# Gripping a Greasy, Charged Patch: Nanobody Mutations on an Exonuclease

How does a binder hold a surface that mixes greasy side chains, aromatic rings and charges of both signs? Each greasy group wants a matching partner, and each charge wants an opposite charge or a hydrogen bond. The target here is a 3'-5' exonuclease from Pteriomorphia, a group of bivalve molluscs; such enzymes trim nucleic acids from the 3' end. The sequence shown may be one domain of it.

Target sequence: MEEMQEEVNKKNDEKVQKRKEDIIKQKNTKFDKALQSAKQKFKEEKKEATSQVFDQIMNEQTKEMKFEGKLIYSSHTNDCNMLCEEIEMALCDLTEAFVGFDMEWPVSYRVGKEDKTALIQICTAPDTCYLFHISCMGCIPSNLKSLLLNKHIKKVGVNIESDIWKLERDFDIHVIDIIKNSMEDIGVLANKILGCKENWSLEGLVKHLFNHKINKDPILRKGDWSKYPLSEEQKCYAATDAYVSYKVYEKLVNM

The binder is a nanobody, numbered sequentially along the chain shown.

Starting binder sequence: QVQLVETGGGLVQAGGSLRLSCAASGRTFRAYYMAWFRQAPGTEREFVALIPPGGDTRYADSVKGRFVISRDNDKNMAYLQMNSLKSEDTAIYYCGAFRYSFNSGGGFYLTEEYWGQGTQVTVSS

In silico complex, binder last:
Amino acid sequence: MEEMQEEVNKKNDEKVQKRKEDIIKQKNTKFDKALQSAKQKFKEEKKEATSQVFDQIMNEQTKEMKFEGKLIYSSHTNDCNMLCEEIEMALCDLTEAFVGFDMEWPVSYRVGKEDKTALIQICTAPDTCYLFHISCMGCIPSNLKSLLLNKHIKKVGVNIESDIWKLERDFDIHVIDIIKNSMEDIGVLANKILGCKENWSLEGLVKHLFNHKINKDPILRKGDWSKYPLSEEQKCYAATDAYVSYKVYEKLVNM
Amino acid sequence: QVQLVETGGGLVQAGGSLRLSCAASGRTFRAYYMAWFRQAPGTEREFVALIPPGGDTRYADSVKGRFVISRDNDKNMAYLQMNSLKSEDTAIYYCGAFRYSFNSGGGFYLTEEYWGQGTQVTVSS
Repeated sequence: MEEMQEEVNKKNDEKVQKRKEDIIKQKNTKFDKALQSAKQKFKEEKKEATSQVFDQIMNEQTKEMKFEGKLIYSSHTNDCNMLCEEIEMALCDLTEAFVGFDMEWPVSYRVGKEDKTALIQICTAPDTCYLFHISCMGCIPSNLKSLLLNKHIKKVGVNIESDIWKLERDFDIHVIDIIKNSMEDIGVLANKILGCKENWSLEGLVKHLFNHKINKDPILRKGDWSKYPLSEEQKCYAATDAYVSYKVYEKLVNM
Repeated sequence: QVQLVETGGGLVQAGGSLRLSCAASGRTFRAYYMAWFRQAPGTEREFVALIPPGGDTRYADSVKGRFVISRDNDKNMAYLQMNSLKSEDTAIYYCGAFRYSFNSGGGFYLTEEYWGQGTQVTVSS
């Protein structure tokens, strides 16, 4: 009688203790989950707020990069030949001569038709850019051909190989030696120097390296590049692309 | 992936100077924007200085002419030279490293963001 009653009391005490232990475990598990959720939420809020502030600063701090130096606009064959000879003479003694390079042509709306190159831009120094309006010249002048074919003067730009092949299509120039020996795609160079695999635009490089922007006005970009004379806006736009290619190359090789 | 460690904090008299250092480990440092932010008690974290991969620096107006951010890409280091310190410069200073993508959808967006644990700067009068 007493022995059976003591055993029942012991079993009841064990059940009560088990329930207390189970309640404590459930509370601890719920607390741990709530703590982990609160920690994760705090991390996400801190990261999002900081990222928003940084993006705002990046946008507010963005300066425009444009060419403001000596712009030399040439629309005559004899003048172009003289200027190209002067460029080669100025660059001939440099160990690693390079020029910022770009080209412009009118937009064609006919499938499979591409207008001839109207403008060749050459930035030879941070303060000097040449615009050769070759559509006004009837041909590509001989000394401009010589400058482009000069293996000791590197032409630099984004997707520049496409532009160089267009020179062969548009004019009587054999360009394979330029492609092999005297051009540099600054998007490819950027990937090598920075250790990345981006498909760079010129705007992307300028933003990434300098936190600057360039004017990409679609009206100017798609304007009639064969019309004489070019507007002051067209001249600044065209010179800026060659200048920015020069500046990007210069920065990359000195990093 | 990238770890940032700030050093050079401490106590300094008003008008004095400190140089903060940020050591980066991990991936290629050359691809990152480096920045300094600071946070005083009871305030939001505020921008101090920024240096892009290309080195063209930016500053908050409150520190212009007094602070100089720099980087050494060979040593994976960013620096903040802090001159003419004022009591309002007292804060925890954080180094940040940021990377953008430039070819997704034709836009620019932040893809990587790393922070150090911070270093205390205290300016006494």

The target's site offers greasy Phe54, Ile57, Met58, Leu209 and Phe210, acidic Asp55 and Glu198, and basic Lys207 and Lys251, with His208 among them. The starting binder answers mostly with aromatics: Tyr33 in CDR1, and Phe98, Tyr100 and Phe108 in CDR3.

Structures and outcomes alike are computed, not measured: each effect comes from comparing how a structure prediction model rates the interfaces. Whether any of these designs really binds is unknown. The starting design is the first baseline.

## Y100R + S101Y

Q: Is Y100R + S101Y predicted to favour binding or disfavour it?

A: It is predicted to disfavour it, so the baseline stays. In CDR3, the binder's Tyr100 lies against the target's Phe54 and Met58 and hydrogen-bonds to Asp55, while Ser101 only grazes Glu198. The model cannot place the variant with confidence, so there are no new contacts to compare. Arginine could in principle pair with acidic Asp55, so charge alone does not explain the loss.

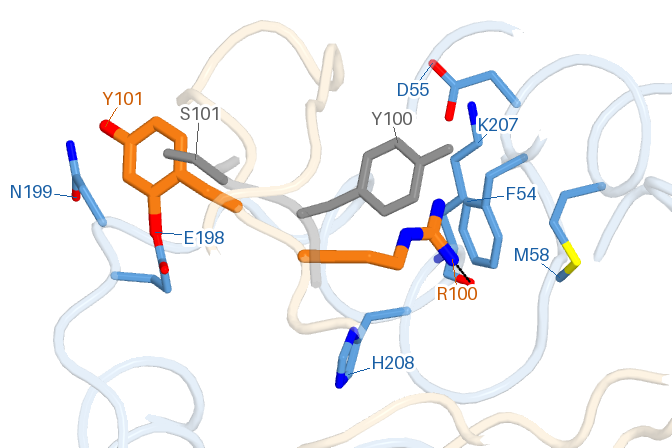
Y100R + S101Y, with the old side chains in gray, the new ones in orange and target residues including Phe54, Asp55, Met58 and Glu198 in blue. Throughout, dashed lines are the polar contacts of just the one model drawn; the text counts only contacts that most of the models share.

## P52F + F102Y

Q: What is P52F + F102Y predicted to do to the binder's affinity for the target?

A: Nothing meaningful; predicted affinity holds steady, and the baseline stays. Pro52, in CDR2, only brushes the target's 208–211 stretch, and Phe52 now presses on Asn211. In CDR3, Phe102 has light contact with Glu198 and Gly204; Tyr102 lies against Trp200, Gly204, Lys207 and His208 and hydrogen-bonds to His208. But the binder shifts, and Leu50 leaves Met58 while Gly54 loses its backbone bond to Leu209. Gains and losses may simply offset.

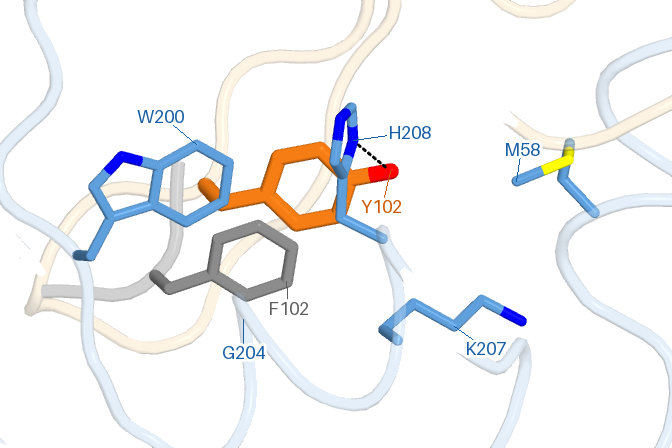
F102Y, drawn with the target's Met58, Trp200, Gly204, Lys207 and His208.

## P52F + R58K

Q: Would P52F + R58K be expected to hurt how this binder sticks to the target?

A: No, likely no real effect, and the baseline stays. Both positions are in CDR2. Phe52 gains contact with the target's Met58 and Asn211. Arg58 starts out against Gln61 and Lys63, bonded to Gln61's backbone and to His212; Lys58 instead bonds to the backbones of Ile57 and Glu60 and rests on Ile57. The binder shifts again, and Leu50 loses Met58. Lysine keeps the positive charge, which may be why the swap is tolerated here.

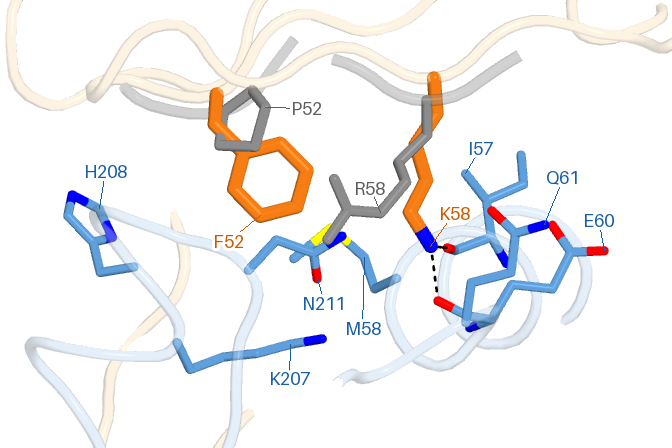
P52F + R58K, drawn with target residues including Ile57, Met58, Glu60, Gln61 and Asn211.

## F98R + Y100F

Q: With F98R + Y100F, is binding to the target predicted to be tightened or loosened?

A: Loosened, by the model's estimate; the baseline stays. In CDR3, Phe98 sits against the target's Phe54, beside Tyr100 with its Phe54 and Met58 contacts and its bond to Asp55. The variant has no pose the model trusts. A likely reason is polarity: Arg98 brings charge to a greasy contact, while Phe100 has no hydroxyl to bond with Asp55. The two mutations are not separated.

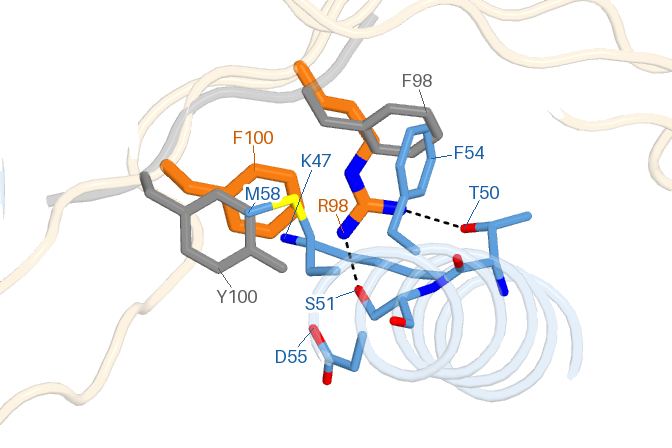
F98R + Y100F, drawn with target residues including Ser51, Phe54, Asp55 and Met58.

## Y100R + F102Y + S104H

Q: Is binding to the target predicted to be preserved, improved, or reduced following Y100R + F102Y + S104H?

A: Improved, and this variant becomes the baseline. All three mutations are in CDR3. Arg100 keeps contact with the target's Phe54 but gives up Met58 and the bond to Asp55. Tyr102 spreads over Glu198, Asn199, Trp200 and Gly204 and hydrogen-bonds to Ser201, with a backbone bond to Glu198. Ser104 had no steady partner; His104 bonds to Asn199's backbone and rests on Ser201. The added polar contacts along 198–201 probably help, but no single mutation can claim the gain.

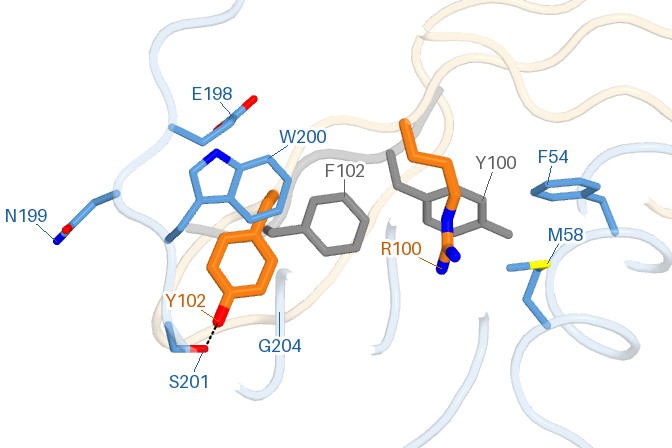
Y100R + F102Y + S104H, showing Y100R and F102Y with the target's Phe54, Met58, Glu198, Asn199, Trp200, Ser201 and Gly204.

## Y33H + R58K + L110G

Q: Is Y33H + R58K + L110G predicted to favour binding or disfavour it?

A: It is predicted to disfavour it strongly, and the baseline stays. Tyr33, in CDR1, touches the target's Phe54, Met58 and His208 and hydrogen-bonds to His208. Arg58 bonds to the backbones of Glu60 and Gln61, and Leu110, in CDR3, lies on Ser51. The variant yields no reliable pose. Histidine is smaller than tyrosine, and glycine has no side chain, so lost contact area is a plausible cause.

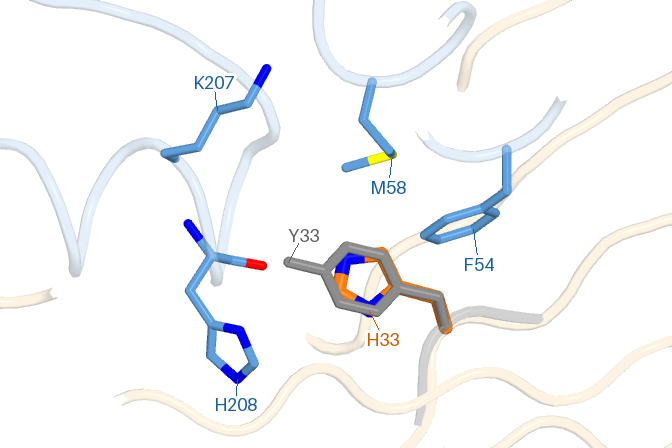
Y33H, laid onto the earlier design's pose, with the target's Phe54, Met58, Lys207 and His208.

## P53L + G54F

Q: What is P53L + G54F predicted to do to the binder's affinity for the target?

A: Lower it, by a large margin; the baseline stays. In CDR2, Pro53 lightly meets the target's His208, Leu209 and Met255, while Gly54 makes backbone hydrogen bonds to Leu209 and Lys251. The model finds no dependable placement for the variant. Size is the likely trouble: phenylalanine puts a large ring where glycine lets the backbone come close.

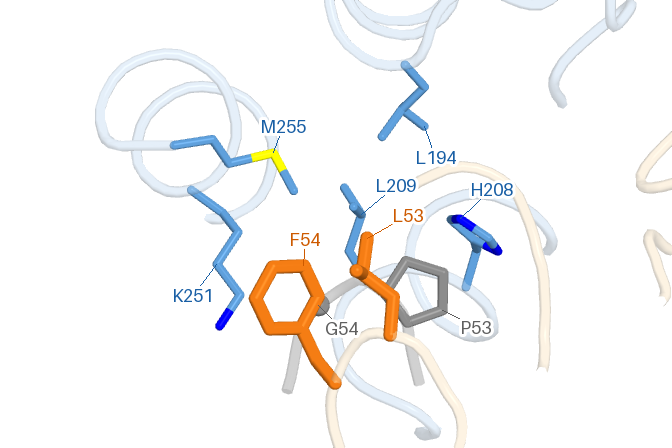
P53L + G54F, drawn with the target's Leu194, His208, Leu209, Lys251 and Met255.

## R30N + L110G

Q: Would R30N + L110G be expected to hurt how this binder sticks to the target?

A: Yes, it is predicted to hurt badly, and the baseline stays. Arg30, in CDR1, rests on the target's Met255, and Leu110 on Ser51. Again the variant has no trustworthy pose. Both replacements are smaller, so both contacts probably shrink. L110G has now appeared in two heavily disfavoured variants, which is suggestive, but it has never been tried alone.

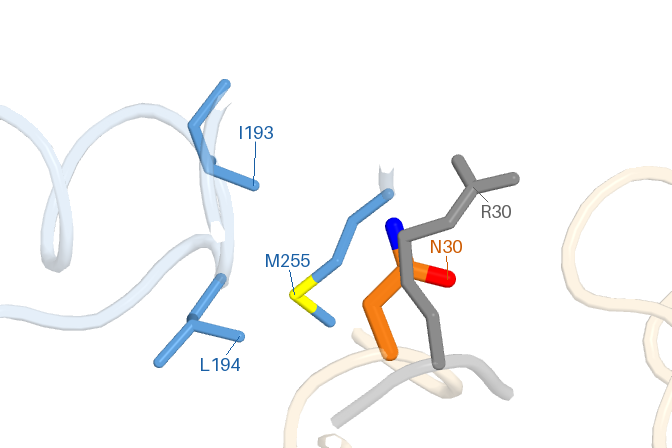
R30N, drawn with the target's Ile193, Leu194 and Met255.

## D56N + Y102G

Q: With D56N + Y102G, is binding to the target predicted to be tightened or loosened?

A: Loosened, by the look of the model; the baseline stays. Asp56, in CDR2, lies against the target's Phe210 and His212 and hydrogen-bonds to His212; Asn56 keeps only a faint touch on Phe210. Gly102 retains backbone bonds to Glu198 and Ser201 but loses the tyrosine's broad contact with Asn199, Trp200 and Gly204. That missing side chain is a likely cause. The binder also shifts, and Tyr33 loses Phe54 and Met58.

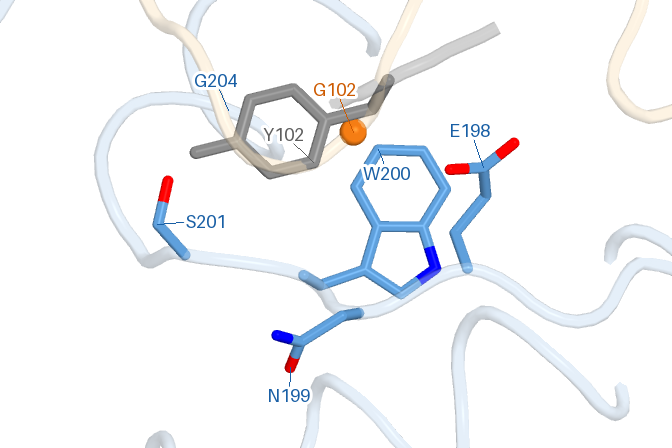
Y102G, drawn with the target's Glu198, Asn199, Trp200, Ser201 and Gly204.

## P52Y + F108E

Q: Is binding to the target predicted to be preserved, improved, or reduced following P52Y + F108E?

A: Greatly reduced, and the baseline stays. Pro52 just grazes the target's 208–211 stretch, while Phe108, in CDR3, lies against Trp200, Gly204, Lys207 and His208. The variant gives no pose worth reading. Glutamate may suit the greasy ring of Trp200 poorly, although nearby Lys207 could have welcomed its charge. Which mutation does the damage is unresolved.

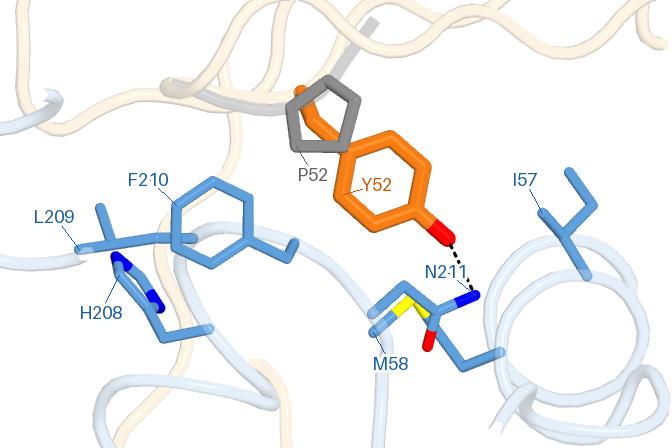
P52Y, drawn with the target's Ile57, Met58, His208, Leu209, Phe210 and Asn211.

## P52F + G107D

Q: Is P52F + G107D predicted to favour binding or disfavour it?

A: It is predicted to favour it, and this variant becomes the baseline. Phe52 presses on the target's Met58 and Asn211, where Pro52 made only slight contact. In CDR3, position 107 has no steady partner before or after. Elsewhere, Arg58 settles on Ile57 and forms a salt bridge with Glu60, while His104 leaves Ser201. Phenylalanine's greasy ring suits Met58, a probable part of the gain, though the role of Asp107 stays unclear.

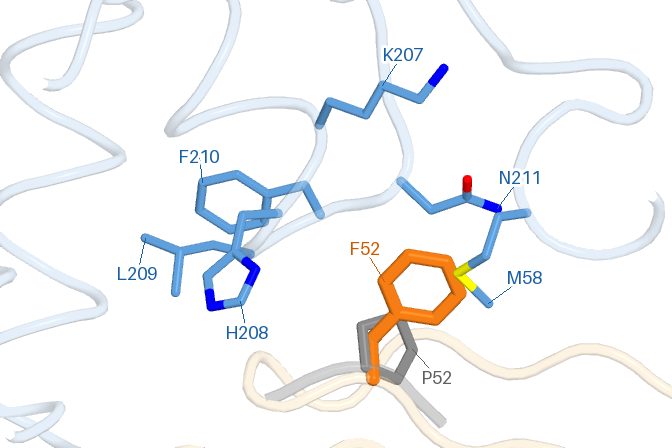
P52F, drawn with the target's Met58, Lys207, His208, Leu209, Phe210 and Asn211.

## Y33H + R58K

Q: What is Y33H + R58K predicted to do to the binder's affinity for the target?

A: Lower it; the baseline stays. His33 still meets the target's Phe54 and Met58 but loses His208, both the contact and the hydrogen bond. Lys58 keeps Ile57 and bonds to the backbones of Ile57 and Glu60, yet gives up Arg58's salt bridge with Glu60 and its bond to Asn211. Arg99 also drops its bonds to the backbones of Leu194 and Gly195. The smaller ring at 33 and the lost salt bridge at 58 are both plausible causes.

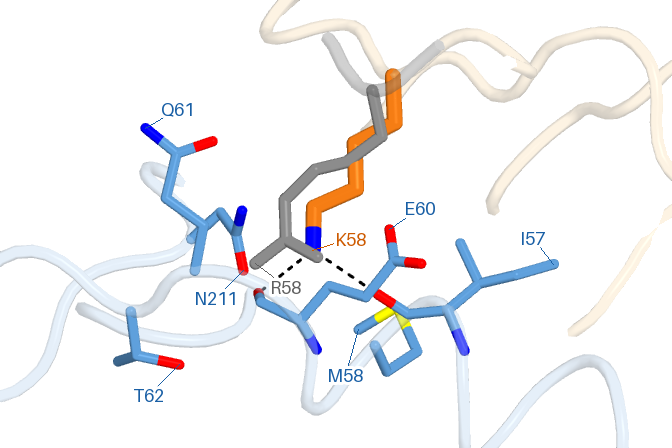
R58K, drawn with the target's Ile57, Met58, Glu60, Gln61, Thr62 and Asn211.

## R58K + S101Y

Q: Would R58K + S101Y be expected to hurt how this binder sticks to the target?

A: Yes, it is predicted to hurt, and the baseline stays. Lys58 keeps only a bond to Ile57's backbone, without the salt bridge to the target's Glu60. Ser101's hydrogen bond to Glu198 gives way to Tyr101 lying against that residue. The binder shifts, and Asp56 leaves Phe210 and Asn211. The lost salt bridge is a reasonable suspect, but S101Y is not cleared.

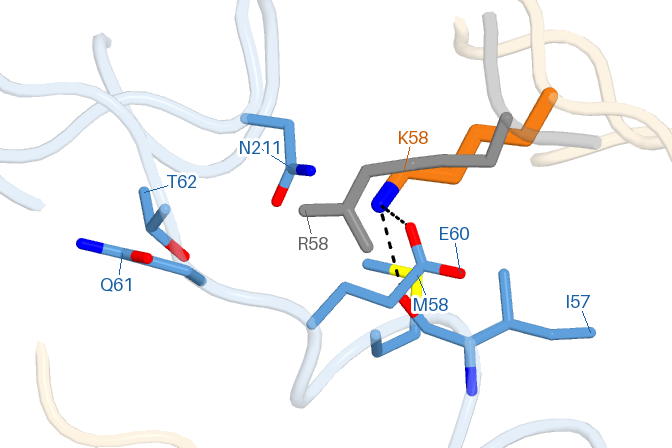
R58K, drawn with the target's Ile57, Met58, Glu60, Gln61, Thr62 and Asn211.

## S101Y + F108P

Q: With S101Y + F108P, is binding to the target predicted to be tightened or loosened?

A: Tightened, by a large predicted margin, and this variant becomes the baseline. Tyr101 trades serine's hydrogen bond for contact with the target's Glu198. Pro108 keeps only a trace of Lys207, where Phe108 had also covered Trp200, Gly204 and His208. The binder shifts: Arg30 moves from Met255 to Leu194, and Ala31 gains a backbone bond to His208. These contacts do not explain so large a gain, nor do they divide the credit.

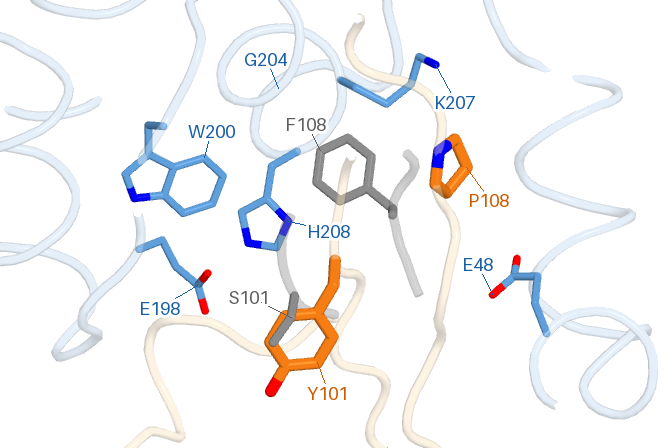
S101Y + F108P, drawn with target residues including Glu198, Trp200, Gly204, Lys207 and His208.

## The best design

The overall best is this last variant, carrying P52F, Y100R, S101Y, F102Y, S104H, G107D and F108P. It is predicted to bind far better than the start. In its modelled interface, Arg100 forms a salt bridge with the target's Asp55, Arg99 with Glu198, and Asp56 with Lys251.

Final binder sequence: QVQLVETGGGLVQAGGSLRLSCAASGRTFRAYYMAWFRQAPGTEREFVALIFPGGDTRYADSVKGRFVISRDNDKNMAYLQMNSLKSEDTAIYYCGAFRRYYNHGGDPYLTEEYWGQGTQVTVSS

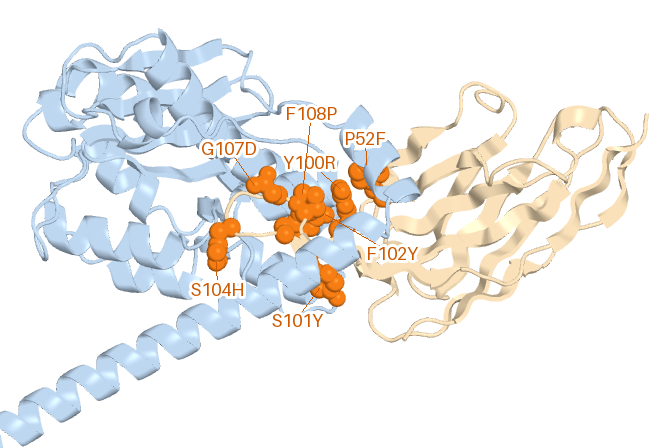
The whole final complex, with the target in pale blue, the binder in pale orange and the side chains that differ from the start as orange spheres.

## What this target wants from a binder

The predictions favour an aromatic core. Tyr33 serves Phe54, Met58 and His208, and both variants with histidine there fare worse, though always alongside R58K. Phe98 belongs against Phe54; the one charged replacement, tried with Y100F, loses. Phe52 suits Met58 and its neighbours: two variants with it are neutral and one is better, so its benefit depends on context.

Around that core, polar and charged groups should match the target. Tyr102 reaches the 198–208 region, and removing its side chain, together with D56N, is disfavoured. Arg100 can pair with Asp55, but it fails beside S101Y in the first background and succeeds in a later one. Arginine looks safer than lysine at 58, which is neutral once and worse three times, yet position 58 has no listed contact in the final model.

What to avoid is less certain, because every mutation came with a partner. The predictions warn against glycine at 110, bulk at 53 and 54, and glutamate at 108, where proline does well. Tyr101 loses in two pairings and wins in a third, a reminder to judge a mutation in its background.